# Fitting a nanobody to a DUF1830 protein

A tyrosine, with its flat ring and polar tip, sits just past a pair of leucines on a strand of our target, the DUF1830 domain-containing protein from Nodosilinea.

Target sequence: MAYILSLLATESPTKSTPPLLCYHINDTCTTQIVRVMRASVCHFERIIFAGERILFEAFPDSYLEISSSLLGETLTSQIACRLLQVSEWAEA

Starting nanobody: QVQLQESGGGLVQAGGSLRLSCAASGNTSRINFRGWYRQAPGKEREFVAGIIRPGFIFYADSVKGRFTISRDNAKNTVYLQMNSLKPEDTAVYYCAVRAPLPDDPYGSKRYWGQGTQVTVSS

Here is the predicted structure of the unmutated complex.
């Protein structure tokens, strides 16, 4: 299963650093709520079930906030979006 | 730098099909994303379909099951096969690719085609 977050469409092709292209997979057995955050503003939020993956764009100073609920407790972690960038692949 | 040339747009009746092509030229060896976006009048440009590597293909929910993205590595060309077209699919379709920036380990440059008009009549 694969999902896509909205890719940022307002970027000027000649004037700004393009946003990062990022990839996240929920490789846990729990449901996650993921939020693309910049300066504490949520630009996008999505429920990601176990085994699902998303492709999204983010500004370089963005972070992904990942929340899950286990036994009534909310566990939240953050990861800088620059660490989630799609890597190059070599043509086979 | 990369140049993109789109083709295949046009006028088609609802339920019909079109195949868009996007040929890439220039420095294409480091491209790590190939895809299609569209923009309808008065709306923001939205993602349609993309490929980041073999087996990693993504579609917008609105086109899943109707559109198929593919690529021909020998021709540096990406295709969008659009079937079961609806009037809501009317838009200018843009090819886009991304390639790493040489002086930024976390950044990439996005290149756009000129756009091709797809019009679906009811």
């Amino acid at each position: 299963m694969a999902y896509i977050l909205s890719l940022l469409a307002t970027e000027s092709p000649t004037k700004s650093t393009p946003p990062l292209l990022c990839y996240h997979i929920n490789d846990t057995c729990t449901t996650q709520i993921v939020r693309v955050m910049r300066a504490s503003v949520c630009h996008f939020e999505r429920i990601i079930f176990a085994g699902e993956r998303i492709l999204f764009e983010a500004f370089p100073d963005s972070y992904l906030e990942i929340s899950s609920s286990l036994l009534g407790e909310t566990l939240t972690s953050q990861i800088a979006c620059r660490l989630l960038q799609v890597s190059e692949w070599a043509e086979a | 730098q990369v140049q993109l040339q789109e083709s295949g747009g046009g006028l088609v009746q609802a339920g019909g099909s079109l195949r868009l092509s996007c040929a890439a030229s220039g420095n294409t060896s480091r491209i790590n994303f190939r895809g299609w976006y569209r923009q309808a009048p008065g709306k923001e440009r939205e993602f349609v379909a993309g490929i980041i590597r073999p087996g990693f293909i993504f579609y917008a929910d609105s086109v899943k099951g109707r559109f198929t993205i593919s690529r021909d590595n020998a021709k540096n060309t990406v295709y969008l096969q659009m079937n079961s077209l609806k009037p809501e699919d009317t838009a200018v379709y843009y090819c886009a690719v991304r390639a790493p920036l040489p002086d930024d380990p976390y950044g990439s440059k996005r290149y756009w085609g000129q756009g091709t008009q797809v019009t679906v009549s009811s």

All structures and effects of edits here are inferred from computer predictions, not measured. Numbering runs sequentially along each chain, without an antibody scheme. Edits are always in the binder, whose binding loops are CDR1, CDR2 and CDR3, and each round starts from the best design so far, called the template.

## The leucine pair and the tyrosine strand

Round 1 changes Pro54 to Lys in CDR2, with Arg98 to Tyr and Arg110 to Trp in CDR3. The starting design has no reliable placement, so its contacts are unknown. The edits seem to help predicted binding greatly, and this design becomes the template.

Tyr98 lies against target Leu20 and Leu21, hydrogen bonding to the Leu21 backbone and Gln85. Trp110 also meets target Leu21 and bonds to the Pro19 backbone, while Lys54 rests on target Glu91. These aromatics plausibly suit the patch because each combines a nonpolar face with a hydrogen bond donor.

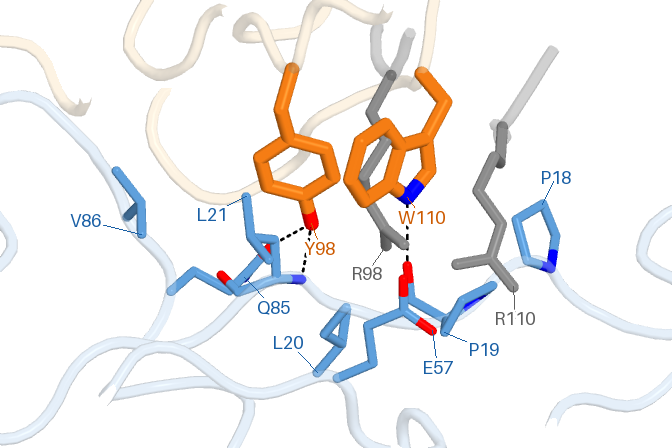
Arg98 to Tyr and Arg110 to Trp near target Pro19, Leu20, Leu21 and Gln85, with old side chains gray, new ones orange and target residues blue. In every panel, a dashed line is a polar contact in that particular model; some don't hold up in repeat predictions, and the text doesn't count them.

Round 2 tries Ile57 to Gln and Pro105 to Leu. Ile57 shares a backbone hydrogen bond with target Tyr3, and Pro105 has no lasting contact. With these edits, the predicted association seems to hold, and the template stays. Gln57 only grazes target Ala2 and Leu105 finds no partner, suggesting that neither side chain contributes much.

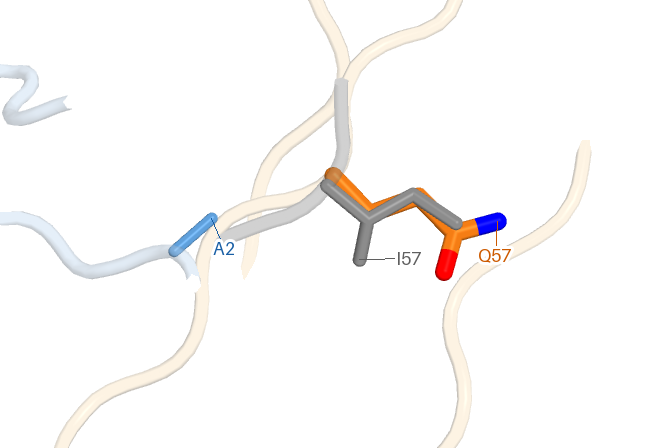
Ile57 to Gln beside target Ala2.

Round 3 changes Ile52 to Lys, where CDR2 leans on target Tyr23. Predicted binding deteriorates versus the template. Lys52 keeps that contact and forms a salt bridge with target Glu91, but binder Phe58 loses its packing against target Tyr3 and Ile54. The charge pair apparently fails to repay the disturbance.

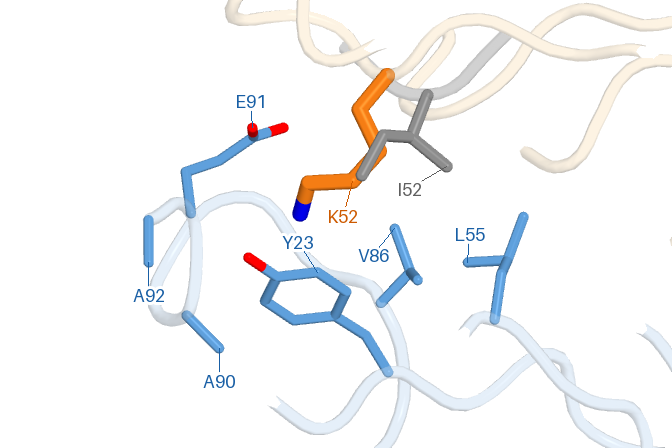
Ile52 to Lys among target Tyr23, Leu55, Val86 and Glu91.

Round 4 combines Ile52 to Leu, Tyr98 to Gln and Ser108 to Asn. The old residues respectively touch the target's Tyr23, cover its leucine pair and brush its Gln85. The modelled complex is likely looser than with the template. Leu52 meets target Tyr23 and Val86, and Asn108 bonds to that valine's backbone, but Gln98 makes only glancing contacts and binder Lys54 leaves target Glu91. Losing the ring is a plausible cause.

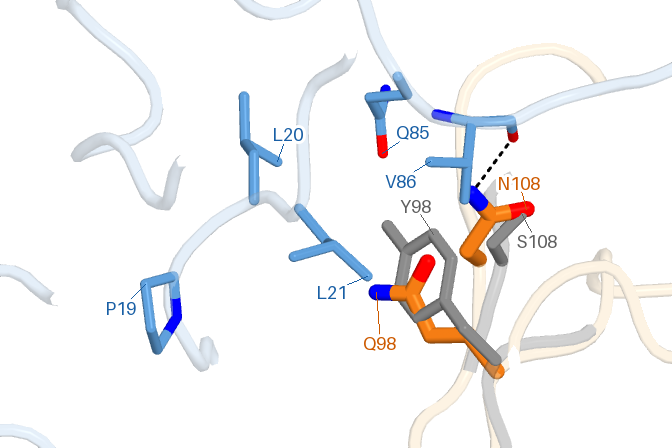
Tyr98 to Gln and Ser108 to Asn near target Leu20, Leu21, Gln85 and Val86.

Round 5 returns Tyr98 to Arg and Trp110 to Arg, replacing both rings on target Leu21. The binder ends up binding far worse in the prediction. It shifts position, both arginines form salt bridges with target Glu57, and the binder's framework Tyr37 loses its hydrogen bond to that glutamate. Since Lys54 remains, the aromatic pair appears important in its own right.

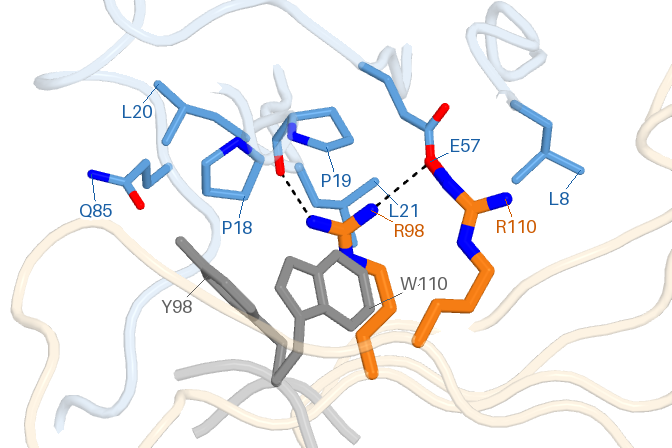
Tyr98 to Arg and Trp110 to Arg near target Pro19, Leu21 and Glu57.

## Around target Leu55 and the proline loop

Round 6 makes Phe33 to Ile in CDR1, with Ile57 to Tyr and Phe58 to Leu in CDR2. Phe33 covers target Leu21 and Leu55, Ile57 bonds to the target's Tyr3 backbone, and Phe58 nestles among target Tyr3, Tyr23, Arg53, Ile54 and Leu55. Binding is predicted to be far looser than the template's. No reliable pose emerges, perhaps because smaller branched side chains cannot fill the space of the rings.

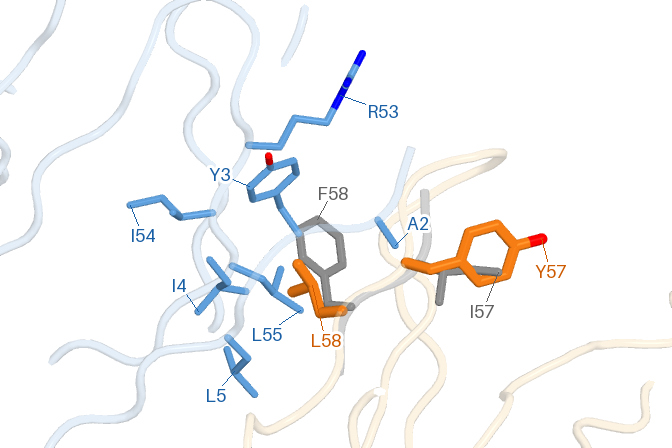
Phe58 to Leu and Ile57 to Tyr, laid onto the earlier design's pose, near target Tyr3, Arg53, Ile54 and Leu55.

Round 7 changes Lys109 to Ser, at a CDR3 position without a steady partner. The edit seems not to matter for predicted binding and is not kept. Serine finds no partner either, which probably explains the indifference.

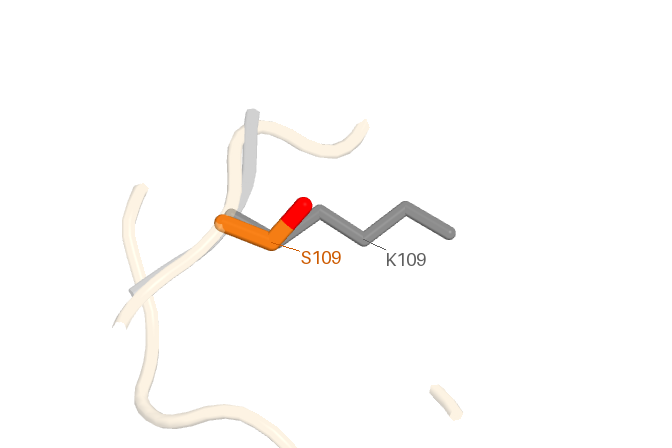
Lys109 to Ser, with no target residue close enough to draw.

Round 8 pairs Phe58 to Gln with Ser108 to Thr, replacing the ring beside target Leu55 and the serine skimming target Gln85. With these edits, the predicted association seems to deteriorate. Gln58 retains target Tyr3 and Leu55 and bonds to the latter's backbone, while Thr108 bonds to target Gln85. The added hydrogen bonds probably cannot replace the ring's broader packing.

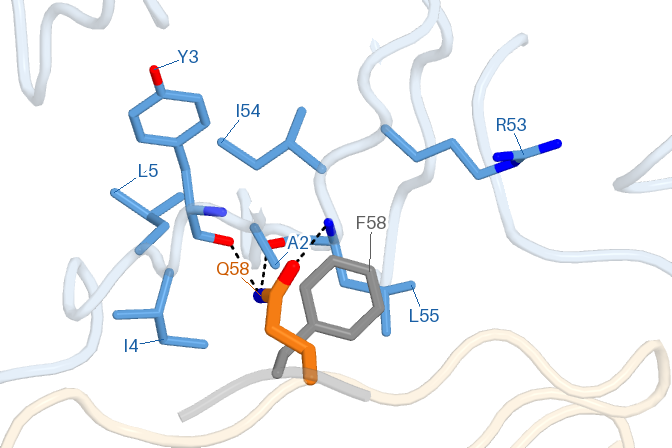
Phe58 to Gln near target Tyr3, Arg53, Ile54 and Leu55.

Round 9 pairs Phe56 to Asp with Ser108 to Tyr. Phe56 lies against target Arg53, and Ser108 just reaches target Gln85. Predicted binding improves over the template, and both edits are carried forward.

Asp56 forms a salt bridge with target Arg53 and a hydrogen bond with target Tyr23, which binder Lys54 now also engages. Tyr108 spreads over target Pro18, Pro19 and Leu20 and bonds to the Pro18 backbone. Charge matching and ring packing against prolines are both plausible gains, though their shares cannot be separated.

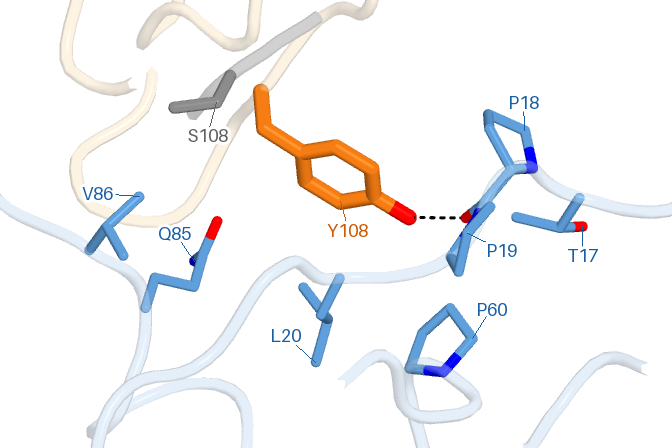
Ser108 to Tyr beside target Pro18, Pro19 and Leu20.

Round 10 tries Phe58 to Leu and Tyr106 to Leu. Phe58 now touches target Ala2, Tyr23 and Arg53 through Leu55. Tyr106, in CDR3, rests on the target's helical Arg82 and Leu83, and its backbone bonds to target Gln85. The modelled complex is likely far looser than with the template. It has no dependable pose, possibly because leucine lacks the reach of these rings.

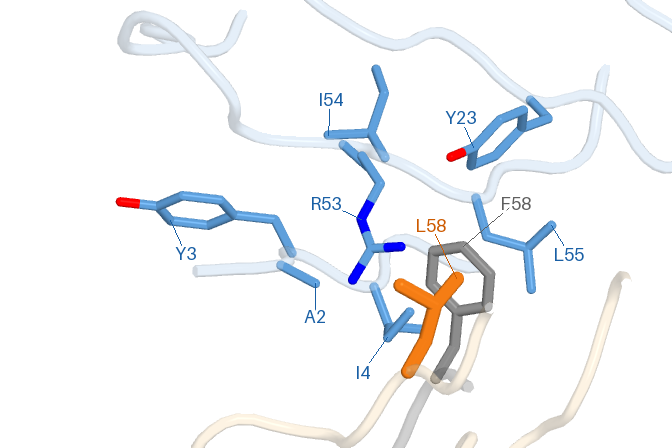
Phe58 to Leu among target Ala2, Tyr23, Arg53, Ile54 and Leu55.

Round 11 makes Tyr59 to Arg and Tyr108 to Ile. Tyr59 grazes target Ile4, while Tyr108 covers the target's prolines. The binder ends up with worse predicted binding. Arg59 remains peripheral, Ile108 meets target Gln85 instead of the prolines, and binder Tyr106 loses target Leu83 and Gln85. The ring at 108 may therefore also steady its own loop.

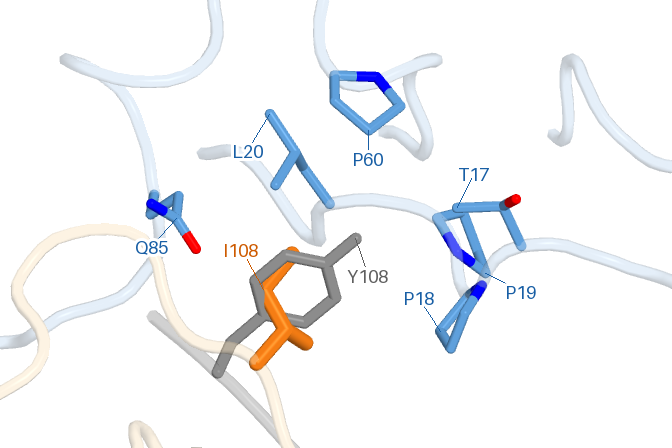
Tyr108 to Ile near target Pro18, Pro19, Leu20 and Gln85.

## The nonpolar surface around target Leu21

Round 12 combines Ile52 to Leu with Tyr98 to Ile. Ile52 touches target Tyr23 and Val86, and Tyr98 engages target Leu20, Leu21, Gln85 and Val86. Binding is expected to be far looser than the template's, and no reliable placement remains. Both replacements are nonpolar, so shape or the tyrosine's hydrogen bonds probably matter too.

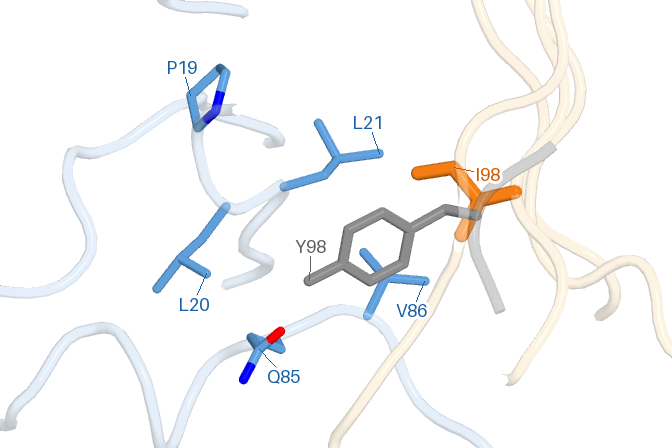
Tyr98 to Ile near target Leu20, Leu21, Gln85 and Val86.

Round 13 makes Phe33 to Ile alone, replacing the ring that spans target Leu21 and Leu55. The edit seems to hurt predicted binding severely, leaving no trustworthy pose. Here the loss belongs to one edit, which could also account for round 6. Isoleucine is presumably too short to bridge the two strands.

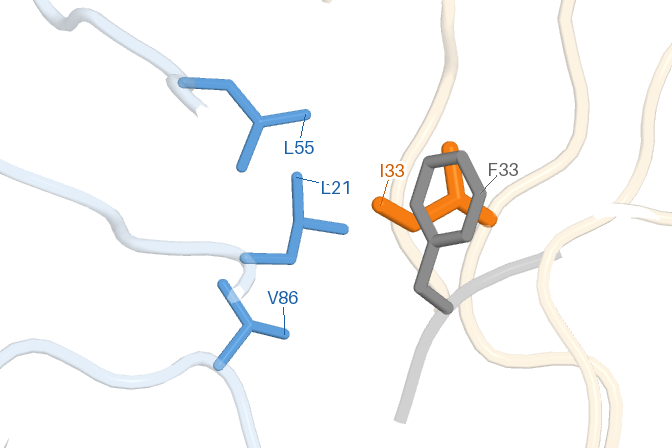
Phe33 to Ile beside target Leu21, Leu55 and Val86.

Round 14 brings Arg30 to His, Phe58 to Met and Tyr98 to Leu. Arg30, in CDR1, forms a salt bridge with target Glu88, while the rings cover the target's Leu55 region and leucine pair. With these edits, the predicted association seems to deteriorate sharply. Without a credible pose the cause is uncertain, though the result fits the other losses of these rings.

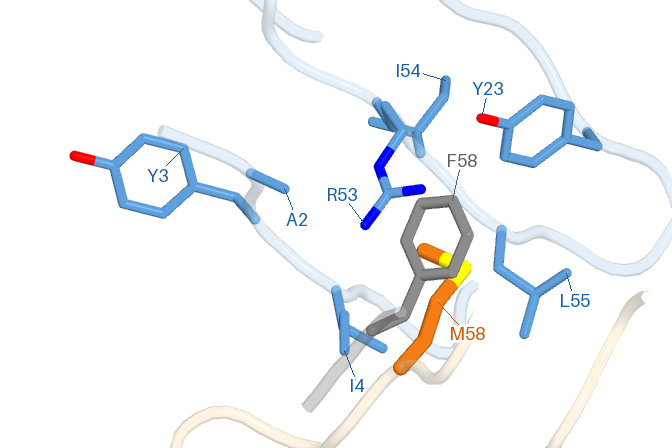
Phe58 to Met near target Tyr23, Arg53, Ile54 and Leu55.

## The acidic tail and the edges of the site

Round 15 makes Asn32 to Asp, Arg53 to Tyr and Ile57 to Thr. Asn32 bonds to the backbone of target Val86 and Glu88, binder Arg53 lies on that glutamate, and Ile57 brushes target Ala2. Predicted binding deteriorates greatly versus the template. Tyr53 contacts the tail broadly, but Asp32 loses the backbone bonds and sits near target Glu88. Adding negative charge while removing positive charge probably disfavors this acidic stretch.

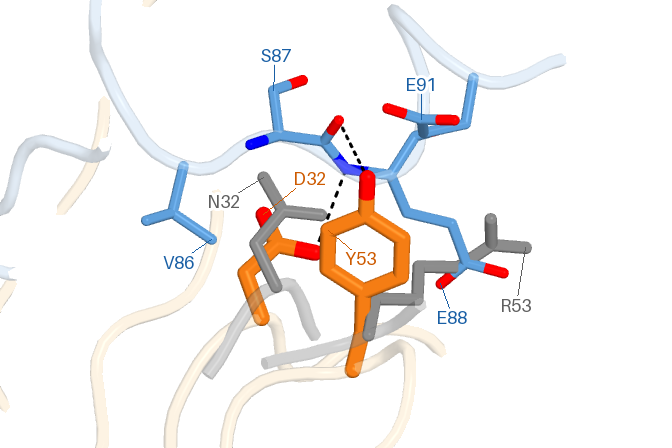
Asn32 to Asp and Arg53 to Tyr along target Val86, Ser87, Glu88 and Glu91.

Round 16 tries Ile52 to Ala and Lys54 to Gln. Both original residues touch target Tyr23, with Ile52 also meeting target Val86 and Lys54 pairing with target Glu91. The modelled complex is likely far looser than with the template, and its arrangement is uncertain. Lost nonpolar bulk, the lost salt bridge or both could be responsible.

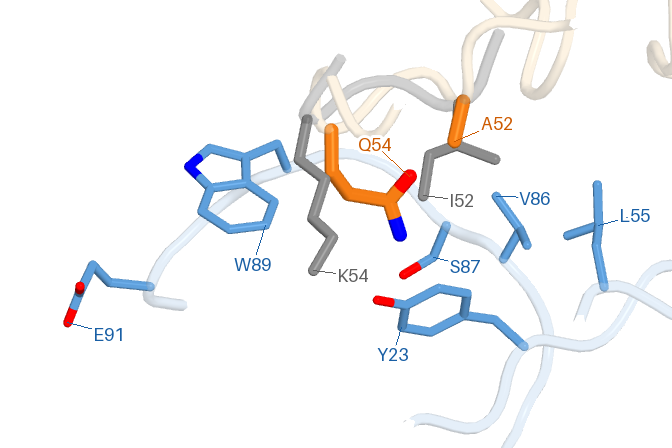
Lys54 to Gln and Ile52 to Ala near target Tyr23, Val86 and Glu91.

Round 17 changes Pro100 to Ser, at a CDR3 position with no lasting contact. The binder ends up binding better in the prediction and becomes the template. Ser100 hydrogen bonds to target Glu88, although binder Asn32 loses its bond to the target's Val86 backbone. The new donor probably helps, and removing proline may also relax the loop.

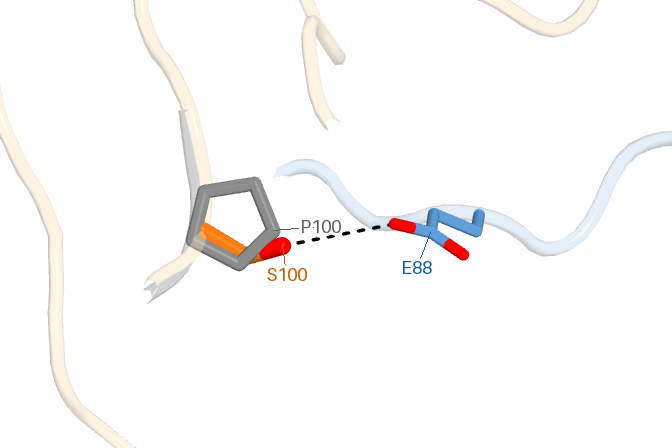
Pro100 to Ser beside target Glu88.

Round 18 combines Asp56 to Tyr, Tyr106 to Phe and Tyr108 to Pro. The old residues respectively engage the target's Tyr23 and Arg53, its helix at Arg82 and Leu83, and its proline loop. Binding is predicted to be far looser than the template's. Tyr56 hydrogen bonds to target Arg53 without a salt bridge, Phe106 loses steady contact, and Pro108 only skims target Gln85 and Val86. Several anchors seem to weaken together.

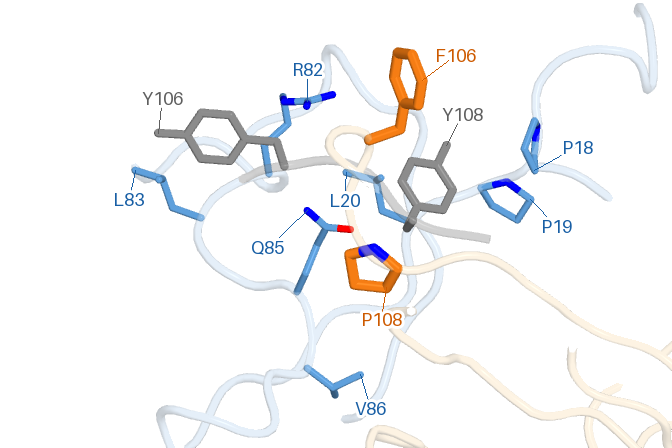
Tyr108 to Pro and Tyr106 to Phe near target Pro18, Pro19, Arg82 and Leu83.

## The whole interface

The best design comes from round 17 and is predicted to bind far better than the start. It carries Pro54 to Lys, Phe56 to Asp, Arg98 to Tyr, Pro100 to Ser, Ser108 to Tyr and Arg110 to Trp.

Final sequence: QVQLQESGGGLVQAGGSLRLSCAASGNTSRINFRGWYRQAPGKEREFVAGIIRKGDIFYADSVKGRFTISRDNAKNTVYLQMNSLKPEDTAVYYCAVYASLPDDPYGYKWYWGQGTQVTVSS

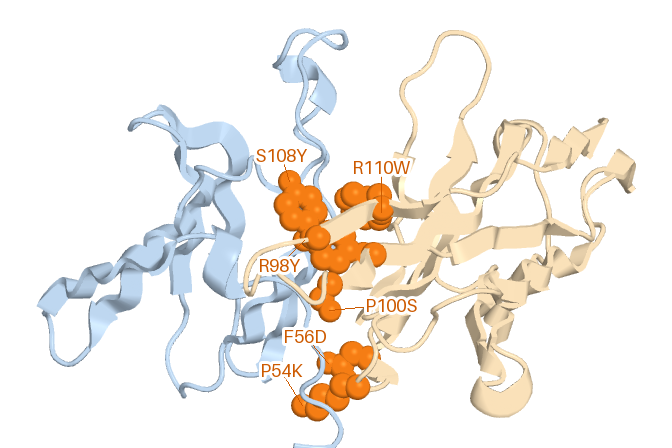
The final complex, with the target pale blue, the binder pale orange and side chains that differ from the start as orange spheres.

The predictions favor broad aromatic coverage of this target. Binder Tyr98, Tyr108 and Trp110 cover the target from Pro18 to Leu21 while hydrogen bonding to its backbone. Binder Phe33 and Phe58 meet at target Leu55, binder Ile52 packs against target Tyr23 and Val86, and binder Tyr106 reaches the helix. Around that packing, the predictions favor matched polar partners: Asp56 for target Arg53, Ser100 for target Glu88, and neutral Asn32 with positive binder Arg53 and Lys54 near the acidic tail.

They disfavor trading those rings for aliphatic or polar side chains, putting lysine at binder position 52 and, probably, adding negative charge beside the tail. Binder positions 57, 105 and 109 appear more tolerant. Many of these preferences rest on combined edits, but a recurring pattern is that a new hydrogen bond or salt bridge does not rescue predicted binding when aromatic packing is lost.